# Fitting an antibody to a charged site on a Roadblock/LAMTOR2 domain

The site on this bacterial Roadblock/LAMTOR2 domain-containing protein posed a problem of mixed chemistry. An acidic loop lay near arginines and hydrophobic side chains, and burying charged groups costs energy unless new partners replace the water they lose.

Target sequence: MSFEEILQSIVDDCGGGCGAALMGLDGVAIATASPSVGIAADDPLEGDVTNAGIEFGRILVEMTKASDSLGTGPLREAVISLARVTLIFHGVDEELILALALRPDGNLGKARYLIRRNLPGIRAEL

Starting antibody Fv: VH: EVQLVQSGAEVKKPGESLKISCKGSGYKFDSGAIGWVRQMPGKGLEWMGIIYIIIDYIRYSPSFQGQVTISADKSITTAYLQWSSLKASDTAMYYCARRVFLGTTGVLLLWGQGTLVTVSS VL: DIVMTQTPLSSPVTLGQPASISCRSSQSLLNSEGDEALSWLQQRPGQPPRLLIYEASNRASGVPDRFSGSGAGTDFTLKISRVEAEDVGVYYCMQDLIRPYTFGGGTKVEIK

A model of the two together, with the target as the first chain:
Amino acid sequence: MSFEEILQSIVDDCGGGCGAALMGLDGVAIATASPSVGIAADDPLEGDVTNAGIEFGRILVEMTKASDSLGTGPLREAVISLARVTLIFHGVDEELILALALRPDGNLGKARYLIRRNLPGIRAEL
Amino acid sequence: EVQLVQSGAEVKKPGESLKISCKGSGYKFDSGAIGWVRQMPGKGLEWMGIIYIIIDYIRYSPSFQGQVTISADKSITTAYLQWSSLKASDTAMYYCARRVFLGTTGVLLLWGQGTLVTVSS
Amino acid sequence: DIVMTQTPLSSPVTLGQPASISCRSSQSLLNSEGDEALSWLQQRPGQPPRLLIYEASNRASGVPDRFSGSGAGTDFTLKISRVEAEDVGVYYCMQDLIRPYTFGGGTKVEIK
């Protein structure tokens, strides 16, 4: 499967998915997906999680520096619950991340499962 | 036969540029990442950086950021390591290696034969 | 940076006898999946490194079963049950947990 096909399946299957991206913490987007059923009118990101990844990427870099200072290893996952969107960032490799946006009432548990289930497939294609 | 074949040994003067190559054969070249490893004379191994070929995504070890350029040309199944201005301290053996995940860890599975670079005035 | 310390620096061994190489990391190499991000490489004289062991204890394809790896956390061991002439070379441990990835200083195995 292509990266975009994998991201599409996560967005469509996770319950409340608003968009996904494979991207670098430097802001370079590799692949993206938006919901197959169309972008919700109340989606603050308009189906495009990459801008959130760029903005929060700077914060994730600082989190990584803090963890390096403590000797606690690379950032594995960050979940950021905001009033209008839930963001999930998961490490893939070498500062590549998978970003997923959900509705605030989206199924966070299922979303995290689908990300973890698909990491081996993403890593195998790299 | 699956292999990485590197360009031949180089003798250079400080300030000169250099581009060494790593040609892959016997596998789908844009599948998997190519990493570069330095071995200074009589010393151990040092990680320099990596290129993920299929997505053209490059990352450097902090001590090599700005010191070298990593690139690839998929049309001739070749990865490159290059310097714009060599220093005597760049004298070393340089290896390319294919990095893949075995299980949950990244490993350097397939190695080139190495390129000896000698920089002296 | 994770410091990888290998002992001994040199291991002269009689043919057919065992060799044991130690690698100690300055931090735990256990990743979030519960696997050890530690591999062992062999560098024969005049040759590039070759992968022997990954995830501390798994032999890479084509590696003879006289090579075994063990250990966890910060202490790891590579054993060669019966050293053969072709096993002469330098052995390196490598961590793939925290960038920059780092190698041990190497252990030279030689026939006495």

All structures and effects of sequence changes were computed by a predictive model, not measured. HC and LC mark the antibody's heavy and light chains, each numbered sequentially; residues without a prefix belong to the target.

## The acidic loop and the target's termini

Step 1 combined HC Y52F, LC I98Q and LC R99S, which presumably left binding on par with the start. HC F52 lacked the tyrosine's hydrogen bond to D93, and LC S99 gave up salt bridges to E94 and E95. New contacts from LC Q98 and the LC S99 backbone to E94 may have compensated. The start remained the current lead.

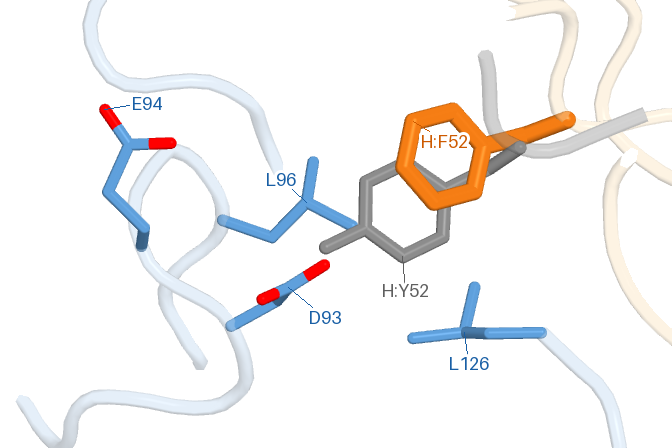
HC Y52F near D93, E94, L96 and L126, with the old side chain gray, the new one orange and target residues blue. Throughout, dashed lines are the polar contacts of just the one model drawn; the text goes by what most predictions agree on, which may be fewer bonds.

In step 2, the model estimated that HC R59N, HC F101W and LC Q27S diminished binding. HC R59 had paired with D26 and E95, HC F101 had rested against D93 and R123, and LC Q27 had grazed G71. Lost charge or added bulk could have been responsible, but no reliable complex emerged.

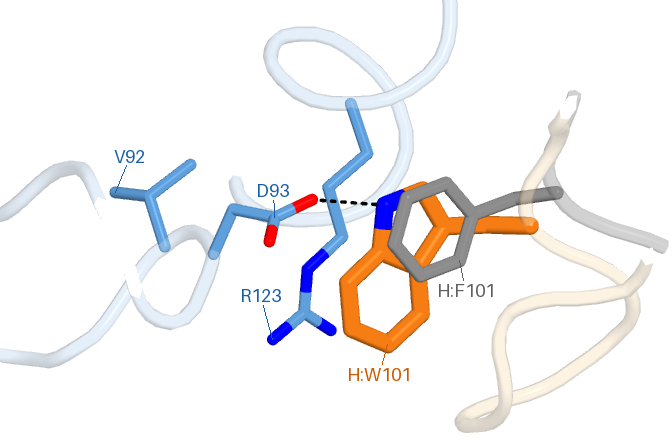
HC F101W near V92, D93 and R123.

For step 3, HC I54R with HC F101Y, the predicted verdict was improved binding. HC R54 kept the isoleucine's contact with F3 and exchanged packing against L126 for a salt bridge to E125. HC Y101 retained the ring's packing and added a hydrogen bond to D93. Both thus offered a polar partner to an acid, and they were carried forward together.

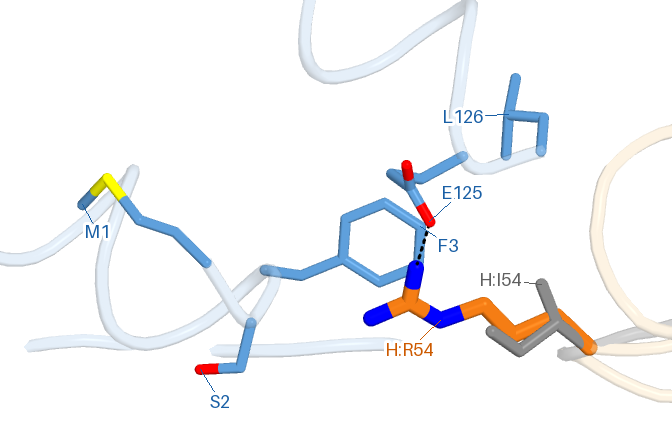
HC I54R near F3, E125 and L126.

Step 4, HC R54E, presumably made binding far inferior to that of the current lead. The variant could not be placed with confidence, but a carboxylate replacing the arginine would probably repel E125.

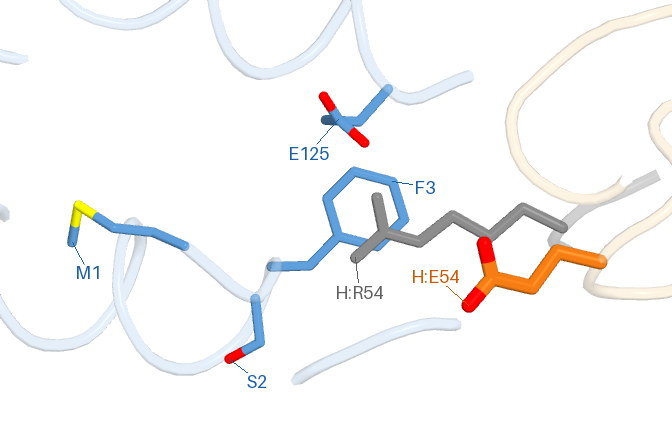
HC R54E laid onto the earlier design's pose, near F3 and E125.

In step 5, HC G32A and HC Y52L were estimated to diminish binding sharply. The glycine had made a backbone hydrogen bond with L126, while the tyrosine had contacted D93 and L126. Without a dependable structure, crowding by the new methyl group could not be distinguished from loss of the ring.

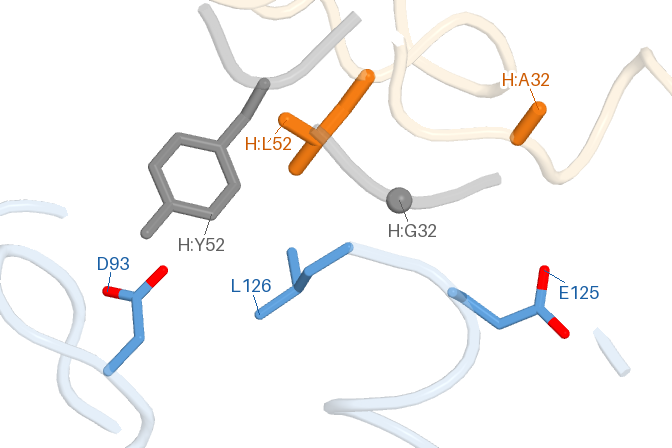
HC Y52L and HC G32A near D93, E125 and L126.

For step 6, HC R54P, HC Y101F and LC R99M, predicted binding held about steady. Their salt bridges to E125, E94 and E95 disappeared, as did the hydrogen bond to D93. Extra CDR-H2 packing against F3, I30 and L96 may have offset these losses. The current lead was kept.

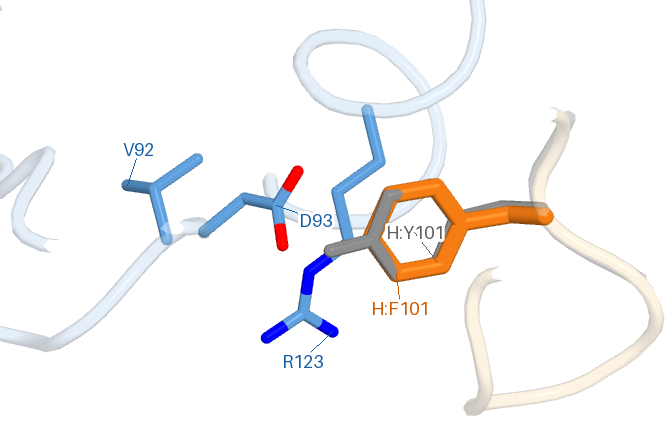
HC Y101F near V92, D93 and R123.

## CDR-H3 and the light-chain loops

Step 7 introduced HC Y101L, LC S32T and LC R99W, presumably making a far inferior binder. The replaced residues had engaged D93 and R123, the strand residue R76, and E94 and E95, respectively. The modelled arrangement was too uncertain to implicate any one substitution.

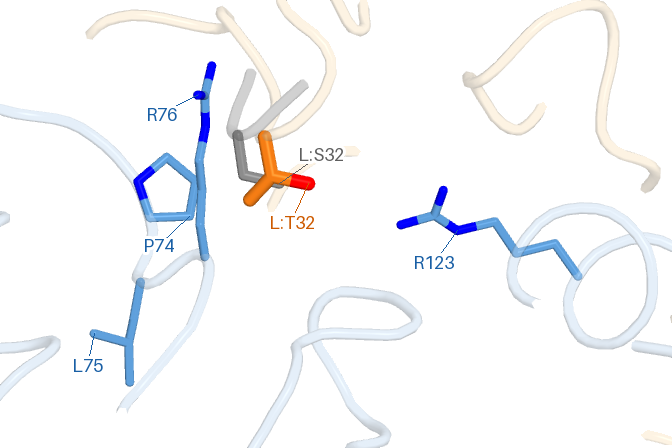
LC S32T near P74, L75, R76 and R123.

In step 8, the model estimated that LC I98K boosted binding. The CDR-L3 isoleucine had only brushed D68 and E94, whereas the longer, positive lysine formed a salt bridge with D68. That pairing probably explained the gain, and the lysine joined the current lead.

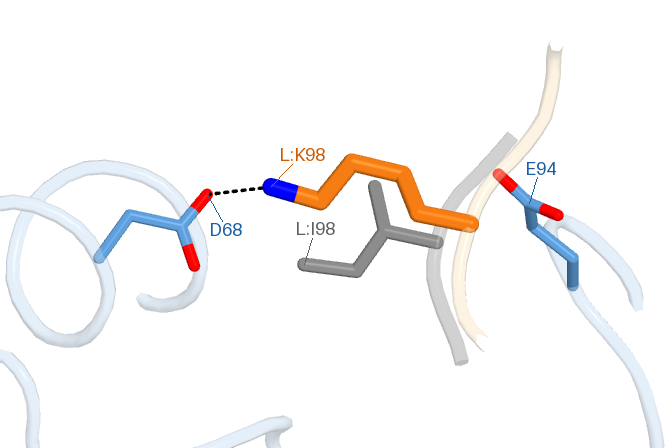
LC I98K near D68 and E94.

For step 9, HC Y101N with LC Y101L, the computed verdict was much worse binding. HC N101 still reached R123 but left D93, which also lost its contacts with HC Y52 and HC R99. LC L101 gave up a faint contact with E94. Stripping D93 of partners was a plausible cause.

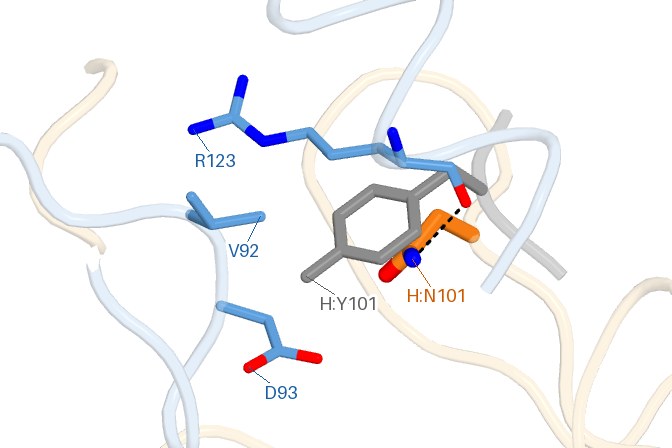
HC Y101N near V92, D93 and R123.

Step 10 combined HC S31T, HC R54T and LC K98Q, with expected binding far below the current lead's. HC T31 touched E125 instead of hydrogen bonding to the A124 backbone, and the other two substitutions removed salt bridges to E125 and D68. D93 again lost contacts, suggesting that the disturbance spread.

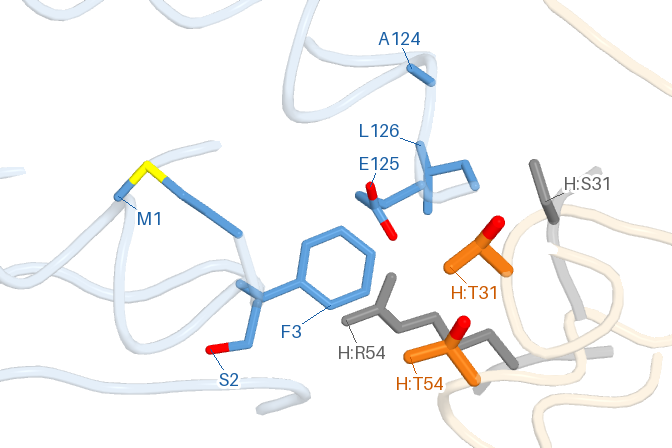
HC R54T and HC S31T near F3, A124, E125 and L126.

In step 11, LC D96T was estimated to boost binding, and it was retained. The aspartate had no consistent target contact and the threonine scarcely reached E94, so direct contacts explained little. Removing a negative charge near the acidic loop may have helped. Elsewhere, HC Y57 gained contacts with D26 and V28, while HC R99 lost its bridge to D93.

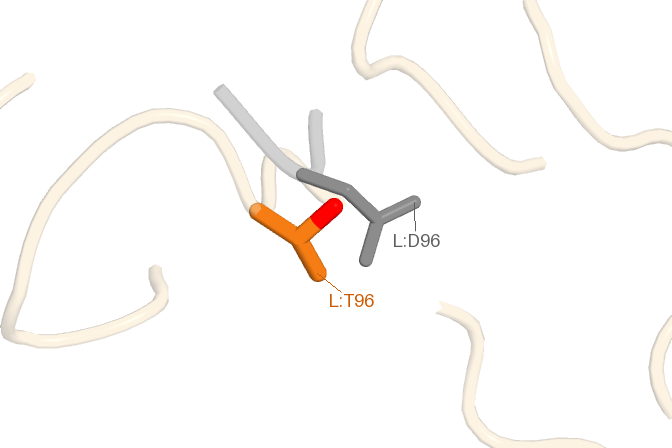
LC D96T, with no target residue close enough to be drawn.

For step 12, HC Y101F, LC L30N and LC R99Y, predicted binding worsened greatly. HC F101 lost hydrogen bonds to D93 and E94, while LC N30 grazed P74 as leucine had. LC Y99 lay against E94 but could not form the arginine's salt bridges. Since serine and methionine had been tolerated there, aromatic bulk may have mattered as well as charge.

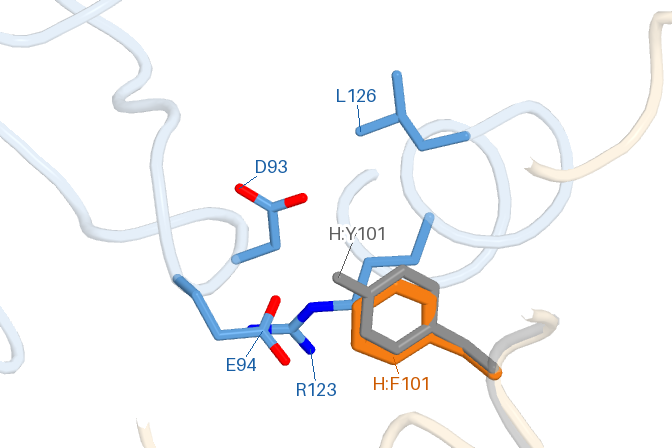
HC Y101F near D93, E94, R123 and L126.

Step 13, HC D30H with LC Y101R, presumably gave an inferior binder. LC R101 replaced a hydrogen bond and packing at E94 with a salt bridge. HC H30 remained marginal to E125, but nearby HC K28 and HC S31 lost their bonds to E125 and A124. The new charge pair apparently did not repay these losses.

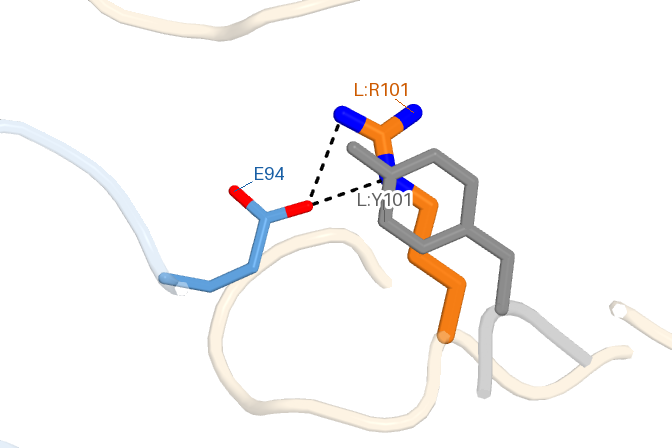
LC Y101R near E94.

In step 14, the model estimated that HC S31N and LC E33D diminished binding. HC N31 lost the hydrogen bond to the A124 backbone. LC E33 had bridged the helical residues R116 and R123, whereas aspartate, one methylene shorter, reached only R123. Either loss could have contributed.

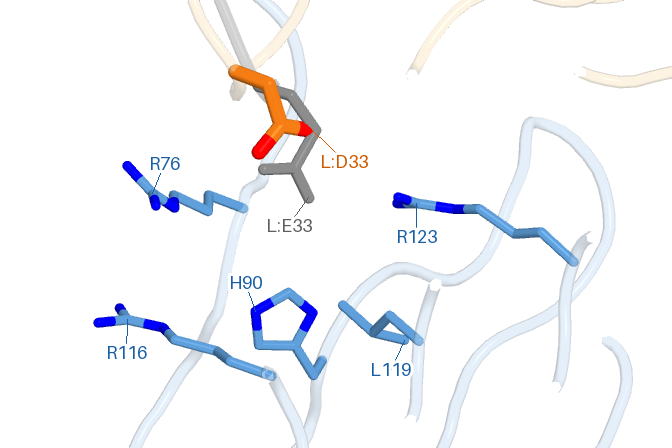
LC E33D near R76, R116 and R123.

## The heavy-chain aromatic residues

For step 15, HC Y101F alone, the computed verdict was steady binding, and the current lead kept its tyrosine. Phenylalanine preserved packing against D93 and R123 without the hydrogen bonds to D93 and E94. The ring therefore seemed more important than its hydroxyl, pointing to the light-chain substitutions as the likelier cause in step 12.

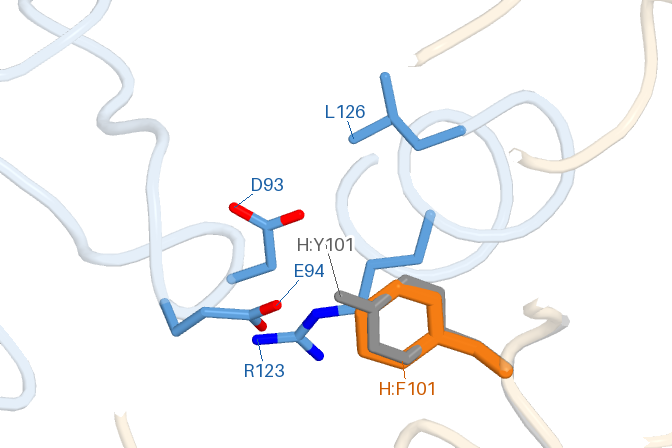
HC Y101F near D93, E94, R123 and L126.

Step 16, HC Y52F alone, presumably made binding inferior to that of the current lead. The ring still met D93 and L126 but lost its hydrogen bond to D93 and its packing against E95 and L96. In this background the hydroxyl appeared useful, perhaps for positioning the ring.

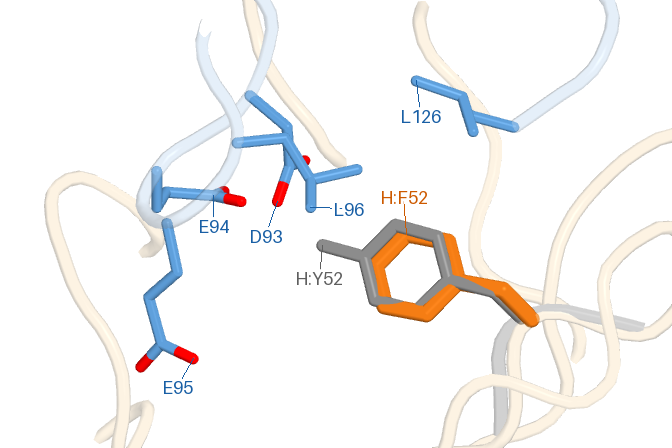
HC Y52F near D93, E95, L96 and L126.

In step 17, HC Y52I, HC Y57W and LC L30W were estimated to boost binding, and all were kept. HC I52 retained only the contact with L126. HC W57 lost a hydrogen bond to D26 but covered E95 as well as V28, I30 and L96, while LC W30 brushed G71 in addition to P74. Broader packing may have outweighed the lost polar contacts, including the bridge from LC K98 to D68, but no substitution was isolated.

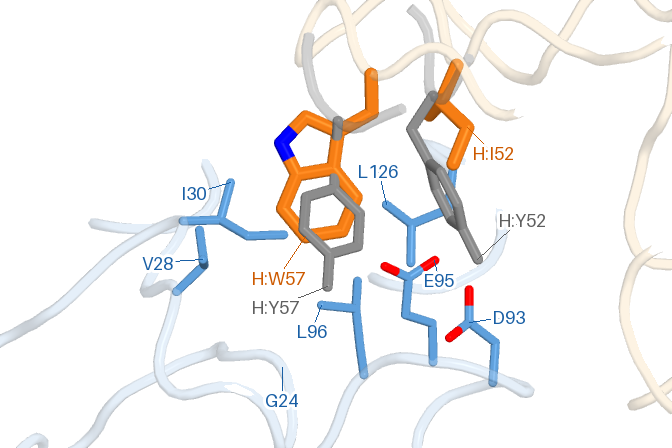
HC Y57W and HC Y52I near V28, I30, E95, L96 and L126.

## The interface as a whole

The design from step 17 was the best overall, with predicted binding far better than the start's. It carried HC Y52I, HC I54R, HC Y57W, HC F101Y, LC L30W, LC D96T and LC I98K.

Final sequence: VH: EVQLVQSGAEVKKPGESLKISCKGSGYKFDSGAIGWVRQMPGKGLEWMGIIIIRIDWIRYSPSFQGQVTISADKSITTAYLQWSSLKASDTAMYYCARRVYLGTTGVLLLWGQGTLVTVSS VL: DIVMTQTPLSSPVTLGQPASISCRSSQSLWNSEGDEALSWLQQRPGQPPRLLIYEASNRASGVPDRFSGSGAGTDFTLKISRVEAEDVGVYYCMQTLKRPYTFGGGTKVEIK

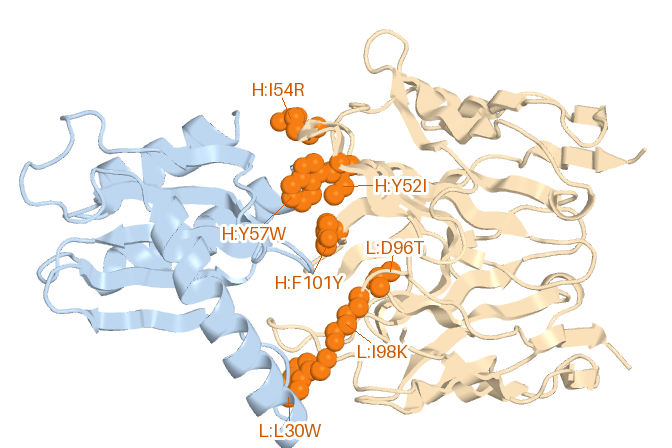
The final complex, with the target pale blue, the binder pale orange and side chains that differ from the start as orange spheres.

The predictions favored tyrosine or phenylalanine at HC 101, against D93 and R123, and hydrophobic CDR-H2 side chains (HC I52, HC I55 and HC W57) over F3, V28, I30, L96 and L126. Around these they favored complementary charges: HC R54 at E125, HC R59 and LC R99 at the acidic loop, and LC E33 at R116 and R123. HC S31 and LC Y101 supplied hydrogen bonds, and lysine at LC 98 and neutral threonine at LC 96 each helped when tested alone.

The predictions argued most directly against acidic residues at HC 54 and LC 96. Nonaromatic residues at position 101 of either chain and aromatic ones at LC 99 also fared poorly, although they were tested only in combinations. Individual salt bridges appeared expendable in some variants where packing grew elsewhere.